The target was a YueH-like protein from Bacillaceae: MKIRKNFLEGLEQKVYIYENKKEEFFLIAVPAIEWSYSFLYQDEEIQSKLLHSLMERVPLETAETLSSRIVQWTTEM

The starting nanobody, numbered sequentially like the target: EVQLVESGGGLVQAGGSLRLSCAASGRTSSIISMGWFRQAPGKERTFVARIVLSIGATYYADSVKGRFTISRDNAKNTVYLQMNSLKPEDTAIYYCAALAPVDDEHVSYYWGQGTQVTVSS

Modelled complex:
């Protein structure tokens, strides 16, 4: 499991990333906003899905930041 | 780093239209979203419109919905703001903004120098 940090306007968001390579999925948790999301390697339009799910919890620019960074981080793994 | 250059501002009569452009250079592949803010004399800078570059999702302030449209070019280095049905209250300096990583952990805005839009009655 990997931990990533994201700072926007001085606010820290710790992002916990679990990857299961055998089952080919990611589980993402951001405890500070009580949010989690899982997706498969083959799921399409992941950034859009993350963005819209995050927008239920956080302001738009935070959702844009987290959705973009989560896609980046999971792609690099 | 990201540099932003606005263009297209000017004087226009109420009810008219104007199109702003913002060209990004530098580390443009890392830009998450681009958009427009505006600042009237003596007022704070306020949000106008933004677009999430990777997916094309757009968002608008309530005061401009239905009148303004944000779009981007195919290379995703330039964004446009088409402003229709302009009102005197739209008079402001319009700033292009880009939300992008500044390092591995931090995301911040980069700002253009601004372009003046004046709407006369």
């Amino acid at each position: 499991m990997k931990i990533r940090k994201n700072f926007l306007e001085g606010l820290e968001q710790k992002v916990y990333i679990y990857e299961n390579k055998k089952e080919e999925f990611f589980l993402i948790a951001v405890p500070a906003i009580e949010w989690s999301y899982s997706f498969l390697y083959q799921d399409e339009e992941i950034q859009s899905k993350l963005l819209h799910s995050l927008m239920e919890r956080v302001p738009l620019e935070t959702a844009e930041t987290l959705s973009s960074r989560i896609v980046q981080w999971t792609t690099e793994m | 780093e990201v540099q932003l250059v606005e263009s297209g501002g000017g004087l226009v009569q109420a009810g008219g239209s104007l199109r702003l452009s913002c060209a990004a250079s530098g580390r443009t592949s890392s830009i998450i979203s681009m958009g427009w803010f505006r600042q009237a004399p003596g007022k704070e800078r306020t949000f106008v419109a933004r677009i999430v570059l990777s997916i094309g999702a757009t968002y608008y302030a309530d005061s401009v919905k239905g009148r303004f449209t944000i779009s981007r070019d195919n290379a995703k280095n330039t964004v446009y703001l088409q402003m229709n049905s302009l009102k005197p209250e739209d008079t402001a300096i319009y700033y292009c903004a880009a939300l992008a990583p500044v390092d591995d952990e931090h995301v911040s805005y980069y700002w253009g120098q601004g372009t003046q839009v004046t709407v006369s009655s």

All structures and effects described here were predicted by computation and judged at the binding interface, not measured.

The first mutant, Ile55Val + Tyr109Trp, was predicted to be deleterious relative to the starting nanobody, which remained the template. Val55 still rested against target Gln47 and Ser48, and Trp109 kept the tyrosine's packing and hydrogen bond with target Glu61. These unchanged contacts did not explain the decline.

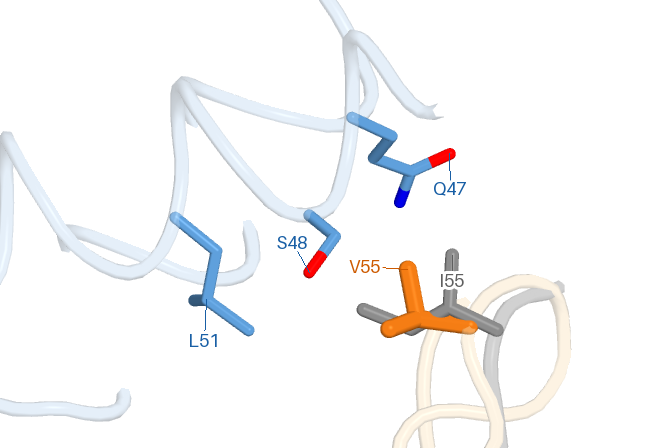
Ile55Val beside target Gln47, Ser48 and Leu51, with the old side chain in gray, the new one in orange and the target's residues in blue. In every panel, a dashed line is a polar contact in that particular model; the discussion ignores those that don't recur across predictions.

Ser33Thr + Arg50Lys was computed to be strongly unfavorable. In the template, both residues held target Glu64, Ser33 through a hydrogen bond and Arg50 through a salt bridge, while the arginine also lay against target Leu60. The mutant could not be placed reliably, suggesting that keeping a hydroxyl and a positive charge was not enough without the original geometry.

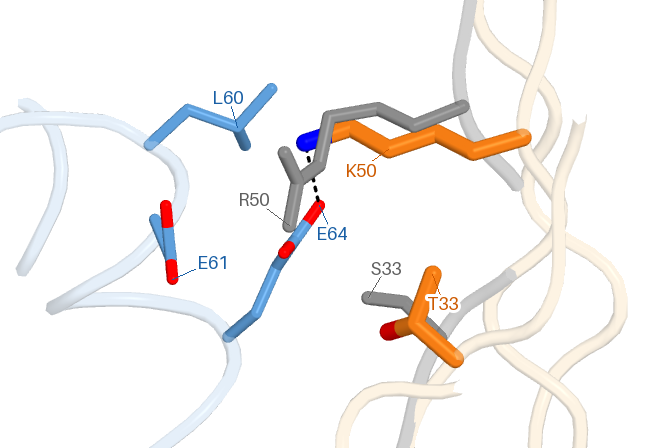
Arg50Lys and Ser33Thr near target Leu60, Glu61 and Glu64.

Ile32Tyr + Val52Thr underperformed badly in silico. Both original side chains had packed against target Glu64, with Ile32 also reaching target Ser68. No trustworthy complex emerged, so crowding by the tyrosine or added polarity from the threonine remained only possible causes.

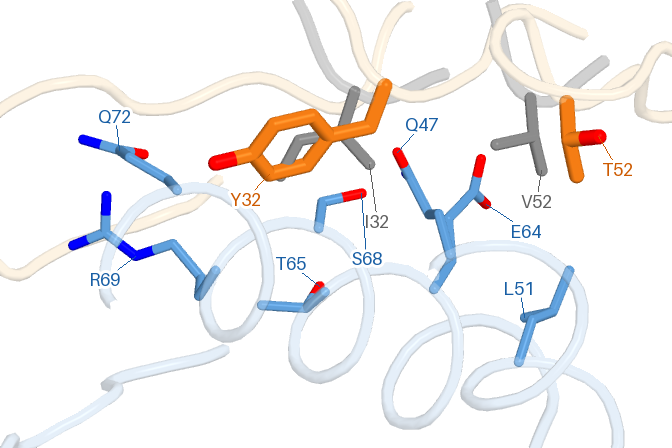
Ile32Tyr and Val52Thr with target residues including Leu51, Glu64 and Ser68.

Pro101Ile + Asp104Tyr was predicted to be beneficial and became the template. Ile101 packed against target Arg69, which the proline had only grazed. Tyr104 kept the backbone hydrogen bond to that arginine and added a hydrogen bond to target Arg4. Further along CDR3, binder Val107, Ser108 and Tyr109 gained hydrogen bonds to target Glu9, so the pair may have seated the whole loop better.

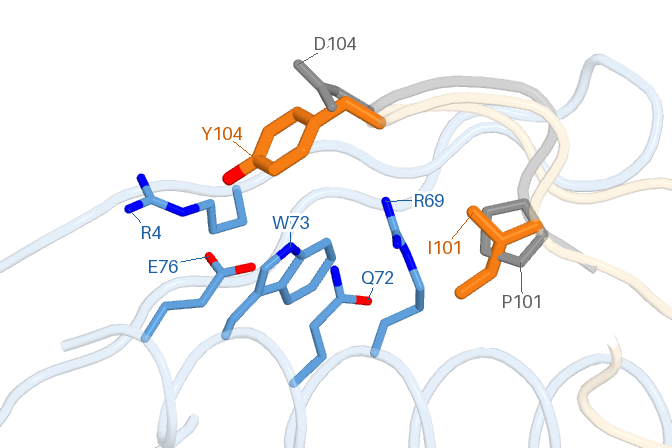
Asp104Tyr and Pro101Ile near target Arg4, Arg69, Trp73 and Glu76.

Ala57Phe + Glu105Pro was predicted to be very harmful. Ala57 had made no lasting contact, whereas Glu105 had leaned on target Phe7 and paired with its backbone. Without a dependable model of the bound mutant, neither replacement could be singled out.

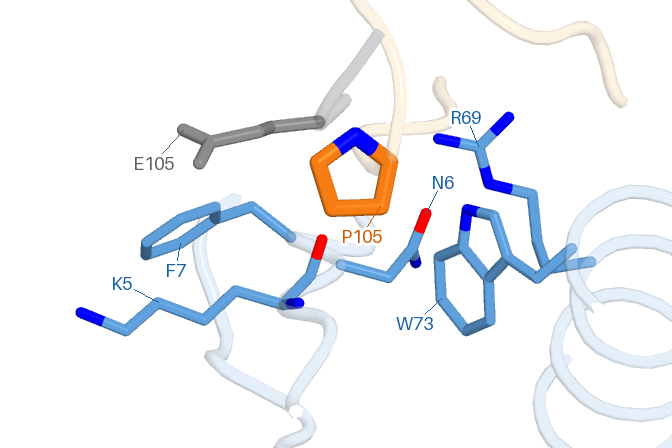
Glu105Pro laid onto the template's pose, near target Lys5, Asn6 and Phe7.

Ile32Val + Ile55Val + Asp103Ala + Glu105Asn was computed to be highly unfavorable. The valines shortened side chains that had touched the target's helices, at Glu64 and Ser68 for binder position 32 and at Gln47 and Ser48 for position 55. Asp103 had merely brushed target Arg69, and Glu105 had held target Phe7. Lost packing was plausible, but the mutant's placement was uncertain.

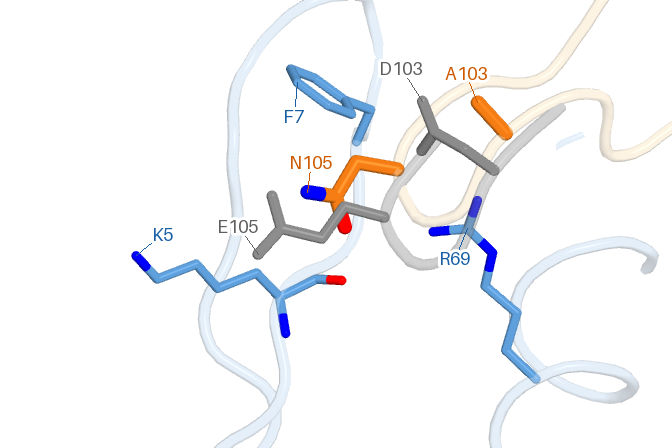
Glu105Asn and Asp103Ala beside target Lys5, Phe7 and Arg69.

Arg50Asn + Ile101Leu + Glu105Lys + Ser108Gln greatly underperformed the template in silico. The replaced residues had engaged target Glu64, Arg69, Phe7 and Glu9, respectively, and no clear binding mode remained. A short, neutral asparagine cannot reproduce the salt bridge of binder Arg50, which may have contributed.

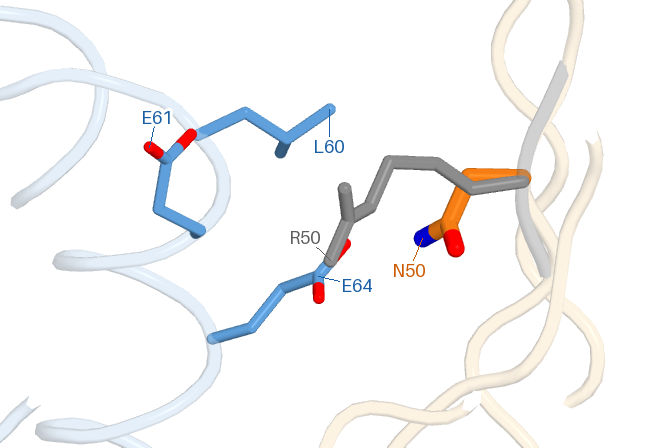
Arg50Asn laid onto the template's pose, near target Leu60, Glu61 and Glu64.

Glu105Pro + Val107Ile was predicted to be strongly deleterious. Both original residues had paired with the backbone of target Phe7, and Val107 had also bonded to target Glu9 and nestled against target Leu8 and Thr65. The modelled complex was too uncertain to show why this template did not accommodate the pair.

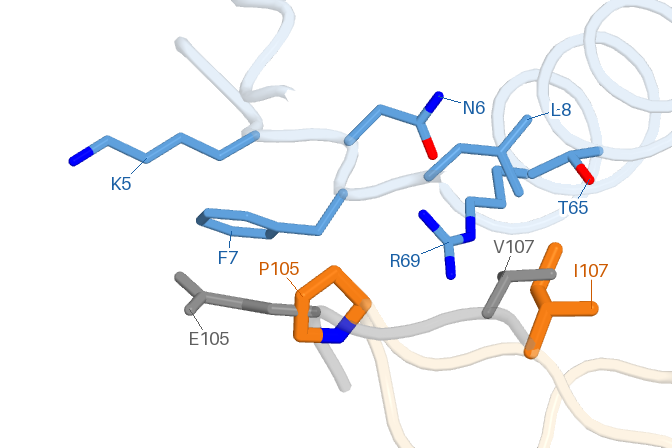
Val107Ile and Glu105Pro near target Phe7, Leu8, Thr65 and Arg69.

Ile32Leu + Ser54Asn + Gly56Asp + His106Tyr was computed to be very unfavorable. Leu32 kept target Ser68 but traded target Glu64 for Thr65. Asn54 still bonded to target Gln47, Tyr106 still lay on target Phe7, and position 56 stayed without a steady partner. The hydrogen bonds from binder residues 107 to 109 to target Glu9 disappeared, a possible source of the loss.

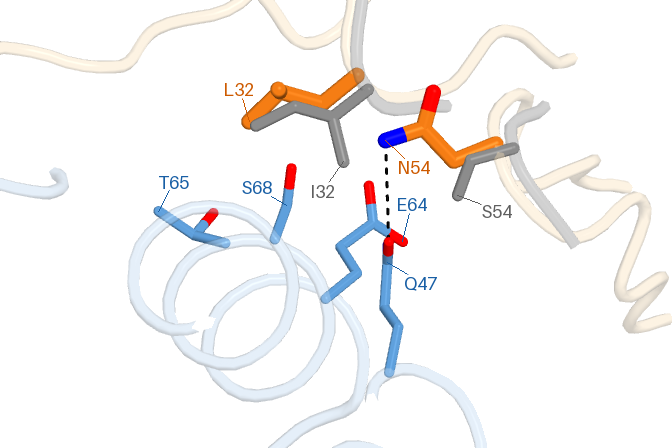
Ile32Leu and Ser54Asn with target Gln47, Glu64, Thr65 and Ser68.

Ala57Phe + Val107Ile was predicted to be markedly harmful. Phe57 found new contacts with target Ser48 and His52. Ile107, however, exchanged target Leu8 for Arg69, and CDR3 again lost its hydrogen bonds to target Glu9. The added packing apparently could not offset that disturbance.

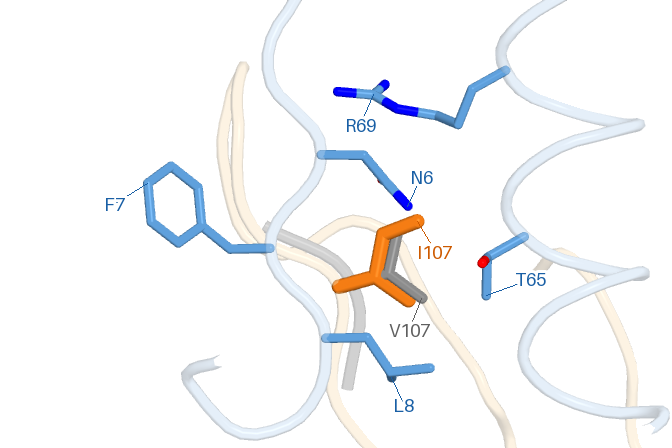
Val107Ile among target Asn6, Phe7, Leu8, Thr65 and Arg69.

Val52Leu + Ser54Asn + Tyr104Asp + His106Tyr underperformed in silico. The longer Leu52 reached target Leu51, while Asn54 and Tyr106 preserved their predecessors' contacts. Asp104 gave up the hydrogen bond to target Arg4, and those to target Glu9 also vanished, perhaps outweighing the new hydrophobic contact.

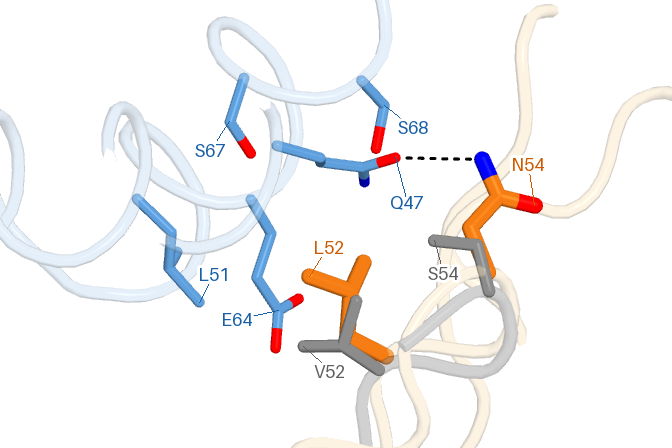
Val52Leu and Ser54Asn near target Gln47, Leu51 and Glu64.

Val52Leu + Ala57Phe outperformed the template in silico and was carried forward. Leu52 added target Leu51 to its existing contact with target Glu64, and Phe57 covered target Leu51, His52 and Met55, where alanine had had no regular partner. Together, the larger side chains probably buried this mostly hydrophobic helix face. Each had appeared in losing mutants, a reminder that a combined result says little about any one replacement.

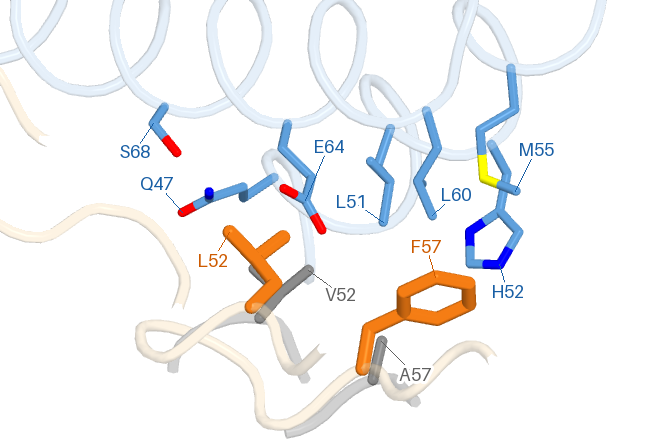
Val52Leu and Ala57Phe beside target Leu51, His52, Met55 and Glu64.

Leu52Asp + Phe57Leu was predicted to be severely deleterious. Asp52 put a negative charge close to target Glu64 in place of nonpolar packing, and Leu57 only skimmed target Leu51 and His52, no longer reaching Met55. Charge repulsion and poorer coverage of the helix were both likely costs.

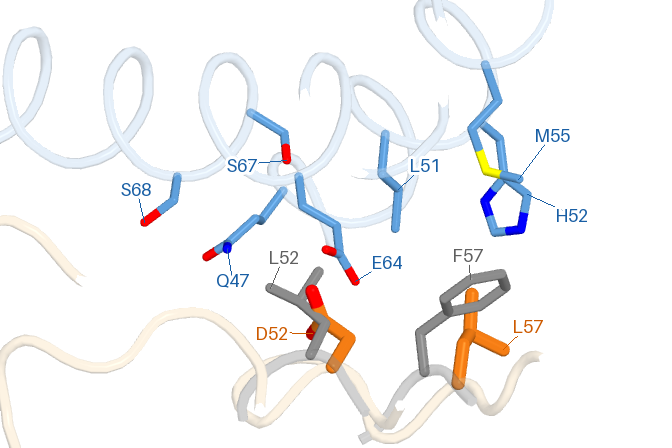
Leu52Asp and Phe57Leu with target Leu51, His52, Met55 and Glu64.

Glu105Asp + Tyr109Phe was computed to be unfavorable. The shorter Asp105 held on to target Phe7 but lost target Lys5. Phe109 still packed against target Glu61 but, lacking a hydroxyl, could not hydrogen bond to it. Binder Arg50 and Tyr104 also shed contacts, so the cost may have been spread across the interface.

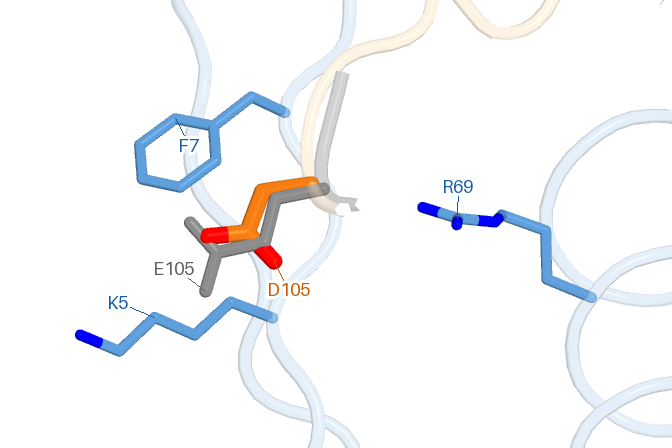
Glu105Asp near target Lys5, Phe7 and Arg69.

Tyr59Phe + Tyr109Met was predicted to be very harmful. Phe59 retained target Leu60 and added target Met55. Met109 made a backbone hydrogen bond to target Glu9 but lost both the packing and the hydrogen bond with target Glu61. That seemed the likeliest problem, although binder Tyr104 also lost a hydrogen bond to target Trp73.

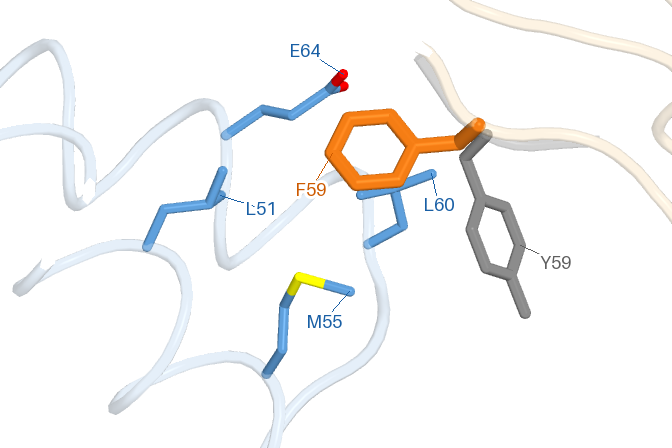
Tyr59Phe beside target Leu51, Met55, Leu60 and Glu64.

Arg50Tyr + Tyr59Ile + Leu99Val + Tyr104Glu underperformed by a wide margin in silico. Tyr59 and Leu99 had rested on target Leu60 and Glu61, respectively. The mutant removed the salt bridge to target Glu64 and put an acid where Tyr104 had bonded to target Arg4, Trp73 and Glu76. Either change in charge could have hurt, but there was no reliable structure to check.

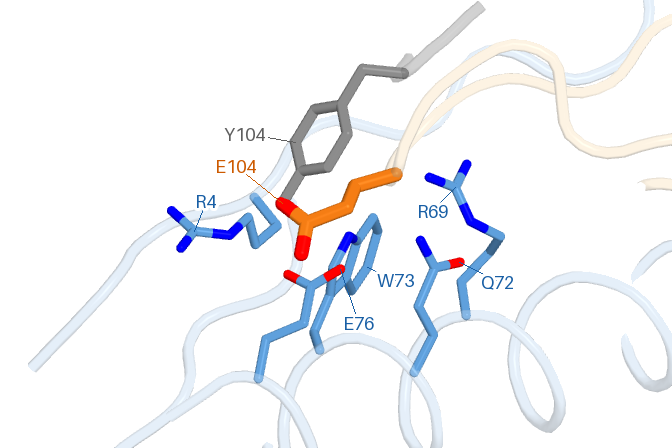
Tyr104Glu laid onto the template's pose, near target Arg4, Arg69, Trp73 and Glu76.

Ser30Gly + Tyr104Asp + Glu105Pro + Val107Ile was predicted to be helpful and became the template. Gly30, like the serine, had no steady target contact. Asp104 exchanged the tyrosine's contacts for a salt bridge with target Arg69. Pro105 lost target Lys5 but kept the packing and backbone bond with target Phe7, presumably bonding through its carbonyl, since proline has no amide hydrogen. Ile107 retained target Phe7, Leu8 and Thr65, added Asn6 and Arg69, and paired with the backbone of target Glu9. The same proline and isoleucine had fared badly on an earlier template, so their effect apparently depended on the surrounding sequence.

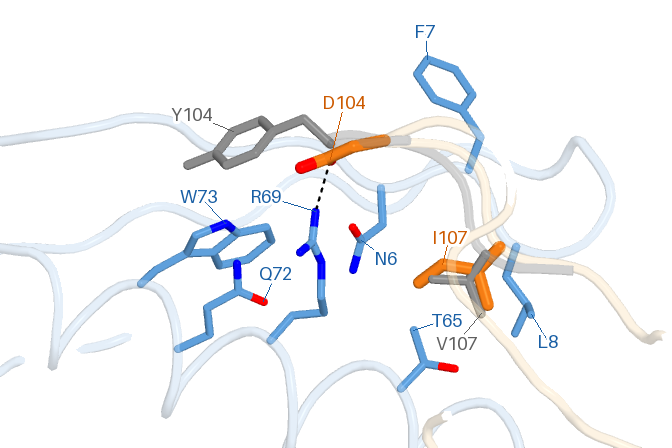
Val107Ile and Tyr104Asp near target Asn6, Leu8, Thr65 and Arg69.

Tyr59Leu + Ile101Asp + Pro105Gln + Tyr109Asp was computed to be strongly unfavorable. The original residues had packed against target Leu60, Arg69, Phe7 and Glu61, respectively, and the mutant had no convincing bound arrangement. An aspartate at binder position 109 may have been repelled by target Glu9 and Glu61.

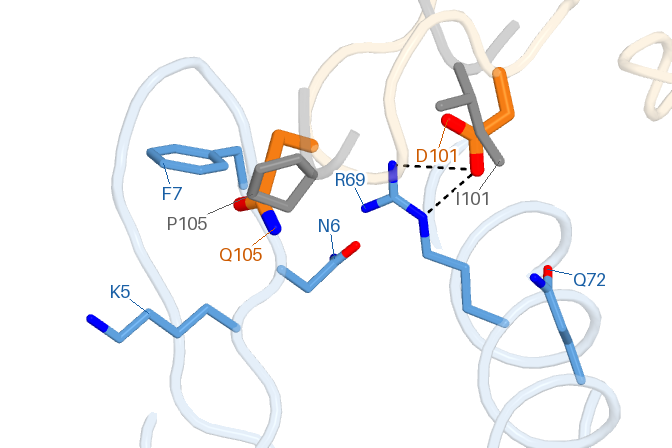
Pro105Gln and Ile101Asp beside target Lys5, Phe7, Arg69 and Gln72.

The best design overall carried Ser30Gly + Val52Leu + Ala57Phe + Pro101Ile + Glu105Pro + Val107Ile, with position 104 back at its original aspartate. It far outperformed the starting nanobody in silico, and its interface was predicted with confidence.

Its sequence was: EVQLVESGGGLVQAGGSLRLSCAASGRTSGIISMGWFRQAPGKERTFVARILLSIGFTYYADSVKGRFTISRDNAKNTVYLQMNSLKPEDTAIYYCAALAIVDDPHISYYWGQGTQVTVSS

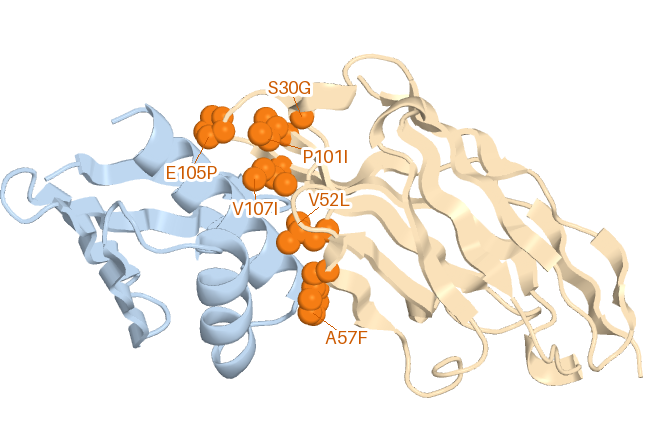
The whole final complex, with the target in pale blue, the binder in pale orange and the side chains that differ from the start as orange spheres.

On this target's helices, the predictions favored polar anchors surrounded by nonpolar packing. Binder Ser33 and Arg50 held target Glu64, with binder Ile32 alongside, and every mutant that altered one of them fell far behind, though always with other replacements present. Binder Leu52 and the aromatic Phe57 covered the patch formed by target Leu51, His52 and Met55. Around them, binder Ser54 and Ile55 met target Gln47, and binder Tyr59 met target Leu60. Target Glu61 appeared best served by binder Leu99 and a tyrosine at 109, which offered both a ring and a hydrogen bond donor.

Along the target's strand, the predictions favored a CDR3 that paired with the backbone of target Phe7 and kept its hydrogen bonds to target Glu9, with a branched hydrophobic residue at binder position 107 against target Leu8 and Thr65. Target Arg69 accepted nonpolar packing from binder Ile101 and a salt bridge from binder Asp104, although the preferred residues at 104, 105 and 107 seemed to depend on context. The computed results argued against acids at binder positions 52 and 109, close to the target's glutamates, against trimming the side chains that covered the helices, and against combinations that gained local packing while loosening CDR3 from target Glu9.